# Swapping residues at a nanobody's interface with a Bacillus restriction endonuclease

The target is a restriction endonuclease from Bacillus; the sequence shown may be one domain of it.

Target sequence: MEQKIICFSACSSEAYKNFQESVEQPVSVNQLGKNIKVAIQEVDSSLDSVSIWAMRYSPKNQKLWEKIDEGDIALFYGNRKFISYGKIIKTLMCEQTAKNIFGDTIYKLLIIMEKNKAVDQKRDKLWNTFKYSEIARIQGMMIPNIKVQNELLQLHNNNISSLLNDLLEIKDNVG

Starting nanobody: DVQLQASGGGSVQAGGSLRLSCVASQNILTFYSMGWYRQVPGSQRERVALISSVFIDYAGSVEGRFTISRDNAKNSIYLQMNNLKPEDSAVYYCRAKGLRSYWGQGTQVTVSS

Predicted complex (target, then binder):
Amino acid sequence: MEQKIICFSACSSEAYKNFQESVEQPVSVNQLGKNIKVAIQEVDSSLDSVSIWAMRYSPKNQKLWEKIDEGDIALFYGNRKFISYGKIIKTLMCEQTAKNIFGDTIYKLLIIMEKNKAVDQKRDKLWNTFKYSEIARIQGMMIPNIKVQNELLQLHNNNISSLLNDLLEIKDNVG
Amino acid sequence: DVQLQASGGGSVQAGGSLRLSCVASQNILTFYSMGWYRQVPGSQRERVALISSVFIDYAGSVEGRFTISRDNAKNSIYLQMNNLKPEDSAVYYCRAKGLRSYWGQGTQVTVSS
């Protein structure tokens, strides 16, 4: 499976608060439960902290969550702009971690990321690139058209970071 | 460590049927979901069907023709493939997703015109 960019909405007041407390502010790996810690360490034993997001449990949301692959890039939207991104390293179900971090076991569809990087970028370049209408909204989780992403990745020598920088208008050089 | 053994592939004429089996070396109730994927040489691996305790999902290209099922007592999932078409020819892989993901070795399905 090739890497892909996945958009997540942090637009509601509750979603934005959760984003601030667990994505923007990383969670210490040592404070996580044993099974989660082991799962993270199997991927990268050098990680001291991670960004953690979650989806509310339902059969529909589990179906979407199952489409996430390790190595995909999570791109967060809130306050009318892209605000954060990070590499997804693990997806797990865990009620105890959901309760401890998000206050409710319903948030058990966990998405664990390397510490996210902050950004402050309008959606316009991404919207234009994928030809979304101006009324389109990110509702929970959205995967931009995979065929288009794969074509763009080829133009970027299969470098997802290069594609992401282009879509977010992040410059390598400071003038 | 979990092992998945896929079997049941073969050659059939268009319109025919095949049934794939995948046996896990441990209790499949410990997984969030299991499923079947397929790959044609030169293409990316495609999700074909997923099964969990709360949903079944199919790729649009196979819906109505393929049926995924699960037998918990035998630690197995199955894919009944009816009305096979040449474009269904691929290597089929089973997958189990839990705290870790596991893949079977694949089984070849070849559908001739």

Both chains are numbered sequentially, so the nanobody's numbers are not a standard antibody scheme. Everything that follows, structures and effects alike, comes from computational prediction at the binding interface, not from laboratory measurement.

## V54L

The first variant makes one swap in CDR2, V54L, and its predicted effect is negative. In the parent sequence, V54 rests against the target's P59. The leucine leaves that proline and sits against the target's Y57 instead, while the binder's framework residue R47 loses its packing on the target's K67. Both side chains are nonpolar, so polarity is not the issue; the extra size may simply fit less well here. The parent sequence stays as it was.

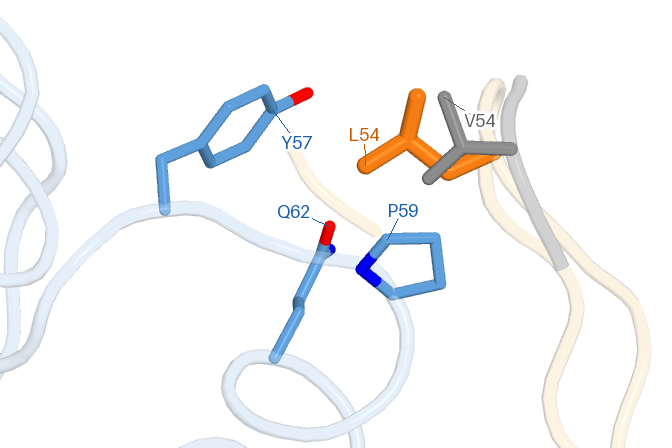
Close-up of V54L, old side chain in gray and new one in orange, with target residues Y57, P59 and Q62 in blue. Here and below, any dashes link polar atoms that lie close in one sampled model; the discussion ignores those that don't recur across predictions.

## F55Y and D57L

Still in CDR2, the next variant combines F55Y with D57L. It is strongly disfavored by the calculation. In the parent sequence, F55 packs against the target's Q62 and K63, and D57 forms a salt bridge with that same K63. The model finds no dependable placement for the variant, so its new contacts can't be read. Leucine carries no charge and cannot replace the salt bridge, which probably contributes, but the two swaps are not separated. The parent sequence is kept.

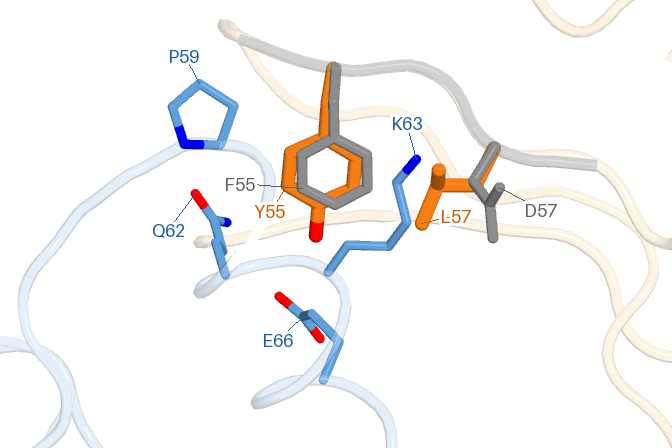
Close-up of F55Y and D57L, with the variant laid onto the earlier design's pose and target residues P59, Q62, K63 and E66 drawn.

## R100L

Now a single swap in CDR3: R100L. By the model, this variant is more likely to bind. That is worth a pause, because R100 has a salt bridge with the target's E42, and L100 only grazes the target's N35 and A39. Elsewhere, the binder's Y32 loses its packing on L92 and its hydrogen bond to the backbone of M93, and K97 no longer packs on W65. The listed contacts are mostly losses, so they do not explain the gain. L100 enters the parent sequence.

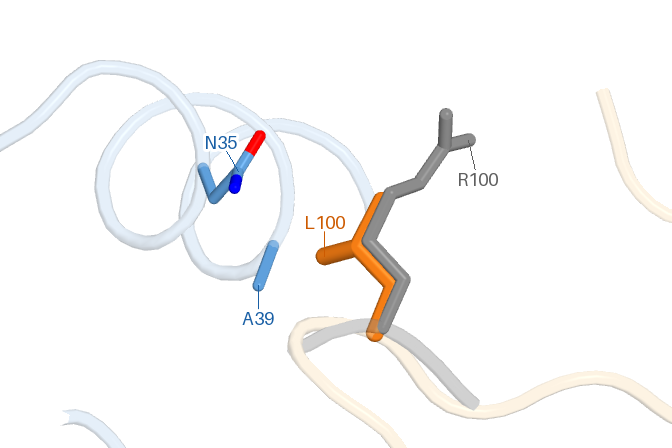
Close-up of R100L, with the old binder laid onto the new pose and target residues N35 and A39 drawn.

## S101W

One position along CDR3, S101W replaces a small polar side chain with a large aromatic one. Predicted binding is greatly reduced. S101 has no steady contact with the target in the parent sequence, so no obvious interaction is being given up. The variant has no reliable pose either, and the contacts leave the result unexplained. Trouble fitting the bulk of tryptophan is one possibility. S101 stays for now.

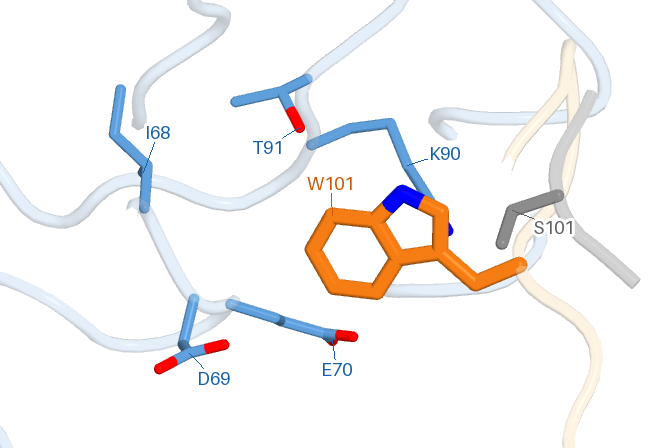
Close-up of S101W, with target residues I68, D69, E70, K90 and T91 drawn.

## S33P and L99Y

This variant pairs S33P in CDR1 with L99Y in CDR3, and it is expected to hurt binding badly. S33 hydrogen-bonds to the target's E66, and L99 packs against the target's N35. Neither new residue can be placed with confidence. Proline's side chain has no hydrogen-bonding group, so the link to E66 is a likely loss, though the pair doesn't tell us how much each swap matters. Both are dropped.

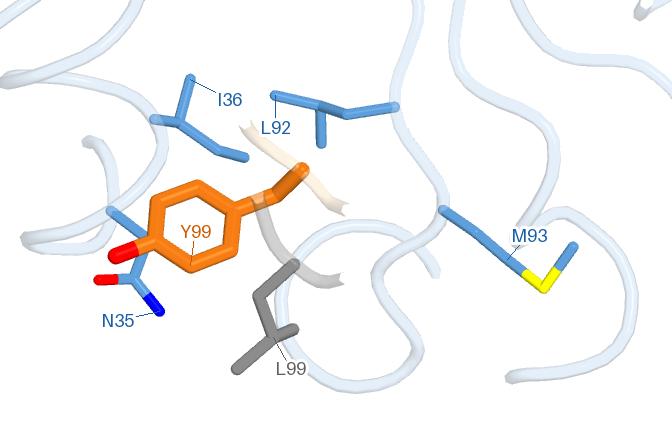
Close-up of L99Y, with the variant laid onto the earlier design's pose and target residues N35, I36, L92 and M93 drawn.

## Y32F and R95Y

Next come Y32F in CDR1 and R95Y in CDR3. The predicted effect is strongly negative. Y32 packs on the target's W65 and M93, and its backbone hydrogen-bonds to Q62; R95 has only a faint contact with the target's E70. The variant's pose is too uncertain to show what replaces them. R95Y does remove a positive charge near an acidic residue, which may count against it, but Y32F could be responsible as well. The parent sequence is unchanged.

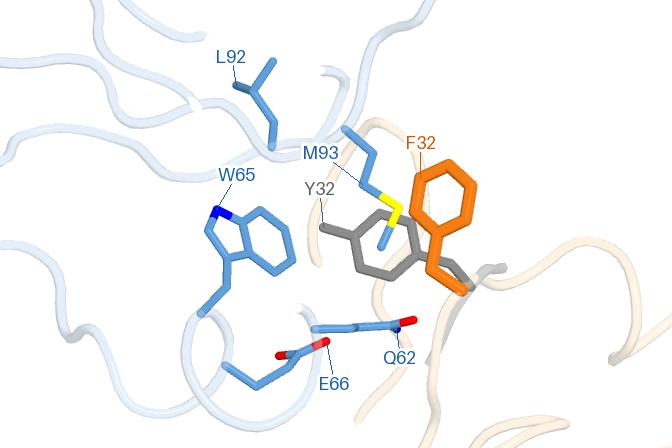
Close-up of Y32F, with target residues Q62, W65, E66, L92 and M93 drawn.

## Y32N and L100F

Position 32 is tried again, with Y32N in CDR1 alongside L100F in CDR3. This variant is much less likely to bind, by the model. Y32 has the same contacts as before, with W65, M93 and Q62, while L100 lies lightly against N35 and A39. Once more there is no trustworthy pose. Asparagine has no aromatic ring to set against W65, a plausible part of the cost, but L100F is not tested apart from it. Neither swap is carried forward.

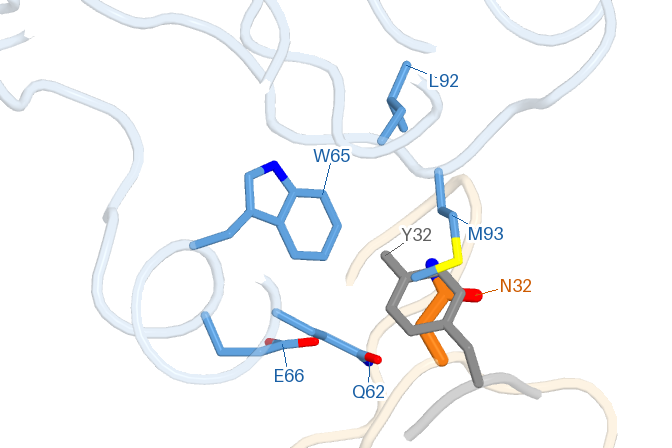
Close-up of Y32N, with target residues Q62, W65, E66, L92 and M93 drawn.

## V54M and R95K

Here V54M in CDR2 is joined by R95K in CDR3, and the calculation disfavors the pair strongly. V54 packs on the target's P59, and R95 sits close to E70 without a firm contact. Both swaps look conservative: methionine is still nonpolar, and lysine is still positive. A change of charge therefore cannot be the reason, and with no confident pose for the variant, the contacts offer no other. V54 and R95 remain.

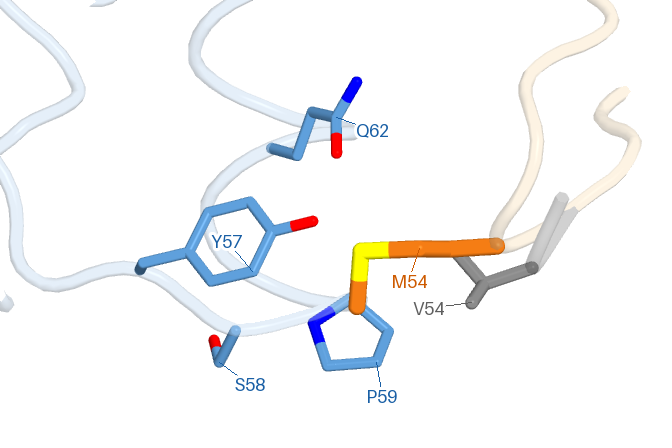
Close-up of V54M, with target residues Y57, S58, P59 and Q62 drawn.

## Y32V and G98S

The next variant carries Y32V in CDR1 and G98S in CDR3. Predicted binding is reduced, plainly but not drastically, and this time the pose can be read. V32 keeps the backbone hydrogen bond to Q62 and the packing on M93, but loses W65. Residue 98 has no steady target contact before or after. Around them, R95 gains a salt bridge with E66, while K97 loses its own with E66 and gains packing on W65 and a hydrogen bond to the backbone of T91. Those gains do not rescue the variant; the missing aromatic ring at W65 is the likeliest reason. The parent sequence holds.

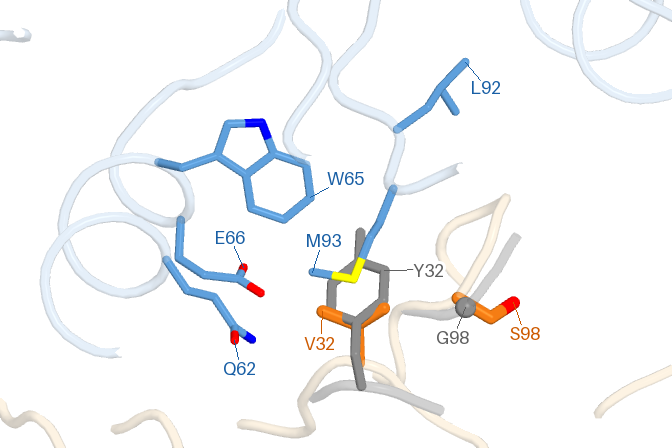
Close-up of Y32V and G98S, with target residues Q62, W65, E66, L92 and M93 drawn.

## S33N and F55L

Now S33N in CDR1 comes with F55L in CDR2. The predicted effect is positive. S33's hydrogen bond to E66 fades to a light touch from N33, and L55 packs on the target's K67 where F55 had packed on Q62 and K63. The whole pose shifts. Y32 recovers its packing on L92 and its hydrogen bond to the backbone of M93, and R45 gains a backbone-to-backbone hydrogen bond with E2. On the other side of the ledger, Y32's backbone bond to Q62, R47's bond to the backbone of E66 and V54's packing on P59 all go. The improvement may owe more to the new pose than to either side chain. N33 and L55 both join the parent sequence.

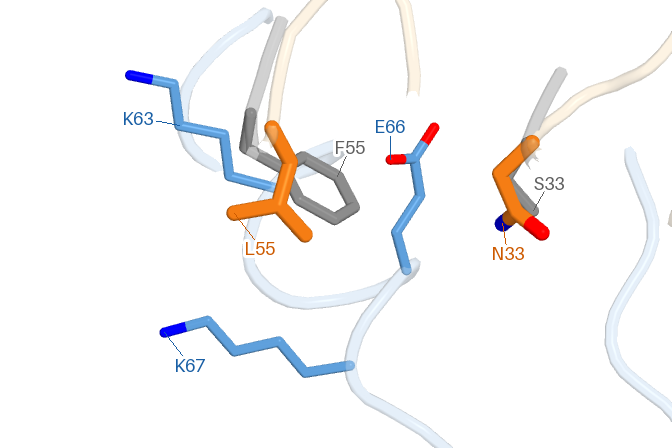
Close-up of S33N and F55L, with the old binder laid onto the new pose and target residues K63, E66 and K67 drawn.

## L99F and S101W

Two CDR3 swaps follow, L99F and S101W, the second of them seen before on an earlier parent sequence. Together they are favored by the calculation. L99 packs on L92; F99 reaches N35, I36, A39 and L92, and its backbone keeps the hydrogen bond to K90. S101 gives up a backbone hydrogen bond to E42, and W101 packs on E70, K90 and T91. Nearby, Y37 gains a hydrogen bond to D69, R95 a salt bridge with D69, and Q44 packing on E2, while K97 loses its salt bridge with E70 and its bond to T91. Larger aromatic side chains covering more of the target fit the result, though the credit is shared. Both swaps are kept.

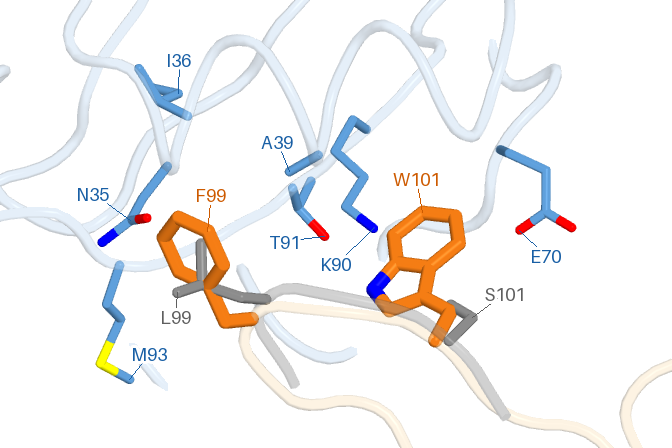
Close-up of L99F and S101W, with target residues N35, I36, A39, E70, K90, T91 and M93 drawn.

## V54L on the new parent sequence

V54L returns alone, in changed surroundings. Again it is expected to hurt. Yet L54 packs on the same target residues as V54 does here, Q62 and K63. What goes missing lies elsewhere: L50's packing on E66 and the backbone hydrogen bond from F99 to K90. The extra bulk may disturb its neighbors, but that is only an inference. V54 stays.

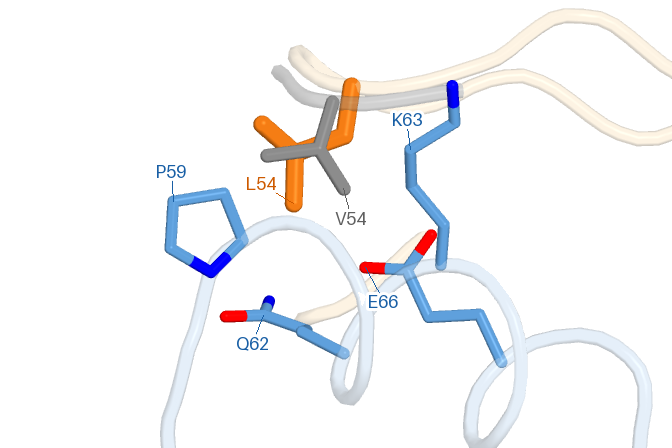
Close-up of V54L, with target residues P59, Q62, K63 and E66 drawn.

## L100R and W101S

This variant takes two CDR3 positions back to their starting residues, L100R and W101S. Predicted binding falls sharply. R100 regains a salt bridge with E42 in place of L100's packing on A39 and E42. S101 is left with a faint contact at K90, where W101 had packed on E70, K90 and T91. Y37's hydrogen bond to D69, R95's salt bridge with D69 and K97's bond to the backbone of I68 are lost as well, against one gain, a bond from K97 to T91. The restored charge pair evidently doesn't offset the rest, and losing the large aromatic surface is a reasonable suspect. L100 and W101 remain.

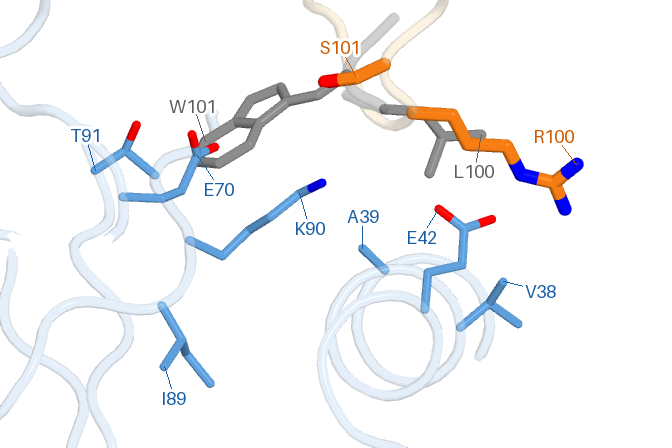
Close-up of L100R and W101S, with target residues V38, A39, E42, E70, I89, K90 and T91 drawn.

## D57S and F99Y

D57S in CDR2 is combined with F99Y in CDR3, and the model makes this variant far less likely to bind. D57 now only brushes the target's K67, whereas F99 is well packed on N35, I36, A39 and L92. No confident pose emerges for the replacements. Tyrosine adds a polar hydroxyl to a ring lying against a largely nonpolar patch, which may be costly, but the serine swap clouds the reading. The parent sequence is retained.

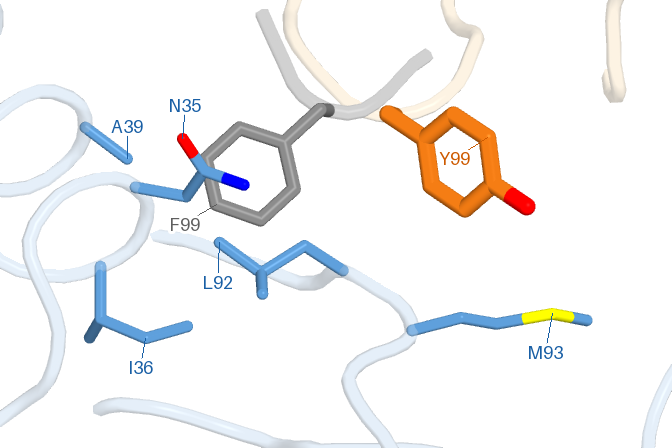
Close-up of F99Y, with target residues N35, I36, A39, L92 and M93 drawn.

## Y32F and L50I

Y32F appears again in CDR1, now with L50I in CDR2. The predicted effect is strongly negative. In this parent sequence, Y32 packs on W65, L92 and M93 and its side chain hydrogen-bonds to the backbone of M93; L50 packs on E66. The variant's own contacts can't be trusted. Phenylalanine lacks the hydroxyl, so it cannot make that hydrogen bond, a likely share of the loss, with L50I's share unknown. Both originals stay.

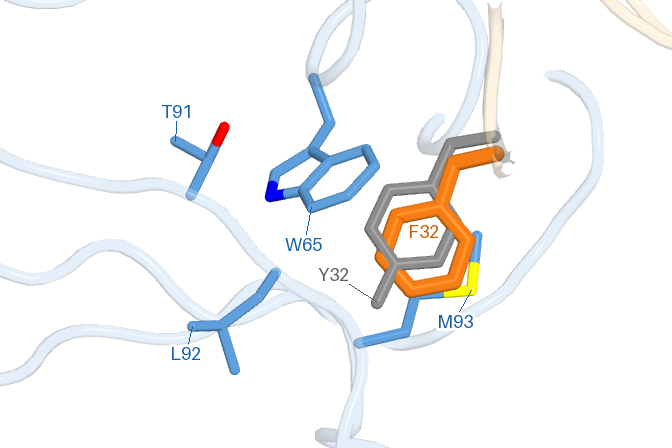
Close-up of Y32F, with target residues W65, T91, L92 and M93 drawn.

## V54L and K97R

V54L comes back a third time, now accompanied by K97R in CDR3. Predicted binding is improved. L54 packs on P59 as well as Q62 and K63. R97 keeps the salt bridge with D69 and the hydrogen bond to the backbone of I68, and adds bonds to the backbone of E66 and to T91. Since V54L alone is disfavored on this same parent sequence, the gain appears to depend on K97R, whose side chain has more hydrogen-bonding capacity than lysine's. K97R alone is not tried. Both swaps enter the parent sequence.

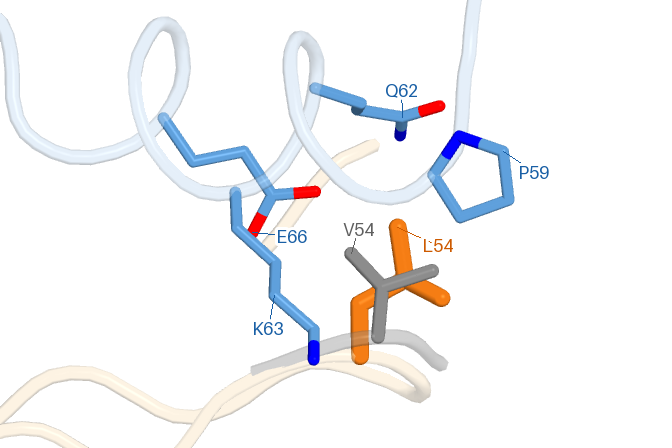
Close-up of V54L, with target residues P59, Q62, K63 and E66 drawn.

## L54Q and F99L

The last variant swaps L54Q in CDR2 and F99L in CDR3. It is strongly disfavored. Q54 retains only Q62, losing P59 and K63. L99 holds on to N35 and the backbone hydrogen bond to K90, but not to I36, A39 or L92, and Y37 stops packing on D69. Less nonpolar contact at both positions is consistent with the drop, without showing which matters more. The parent sequence stands.

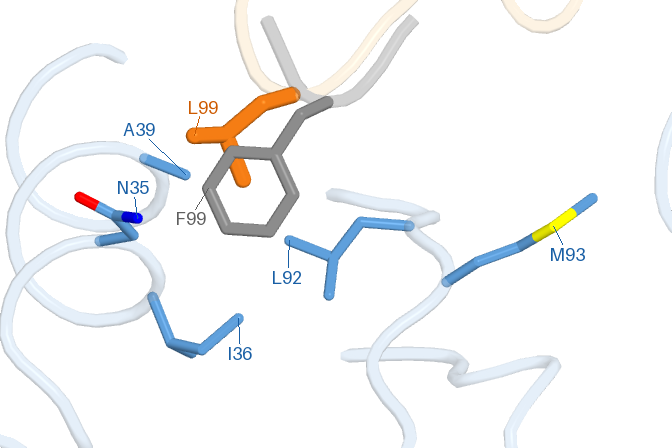
Close-up of F99L, with target residues N35, I36, A39, L92 and M93 drawn.

## The best design

The best design overall is the variant that added V54L and K97R. It differs from the start by S33N, V54L, F55L, K97R, L99F, R100L and S101W, and its predicted binding is far better than the starting nanobody's.

Final nanobody: DVQLQASGGGSVQAGGSLRLSCVASQNILTFYNMGWYRQVPGSQRERVALISSLLIDYAGSVEGRFTISRDNAKNSIYLQMNNLKPEDSAVYYCRARGFLWYWGQGTQVTVSS

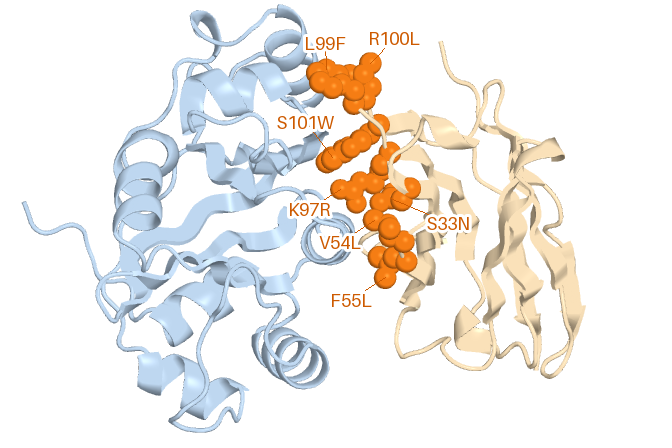
The whole final complex, target in pale blue and binder in pale orange, with the side chains that differ from the start shown as orange spheres.

## What this target wants from a binder

The predictions favor a tyrosine at binder position 32, where it meets the target's W65, L92 and M93. Phenylalanine, asparagine and valine are all disfavored there, always alongside a second swap; the valine case is the clearest, because its partner touches nothing.

In CDR3, they favor a broad nonpolar ring at 99, against N35, I36, A39 and L92. Tyrosine fails there twice, each time in a pair, and returning to leucine also fails in a pair. At 100, leucine is favored over arginine even though arginine can pair with E42, so a salt bridge is no guarantee of a gain. Tryptophan at 101 depends on its setting: disfavored alone early on, favored later together with F99.

The target's acidic stretch, E66, D69 and E70, calls for positive side chains. Arginine at 97 is favored in company with L54, and arginine at 95 is best left alone, since tyrosine and even lysine are disfavored there in pairs.

In CDR2, position 54 wants a nonpolar side chain, but leucine helps only with R97 present; methionine and glutamine do poorly in pairs. Leucine at 55 is favored along with N33, and replacing D57 has not paid off in either pair that tried it.

What to avoid, then, is trimming the aromatic contacts, putting polar groups against the nonpolar patch, and judging a swap apart from its neighbors.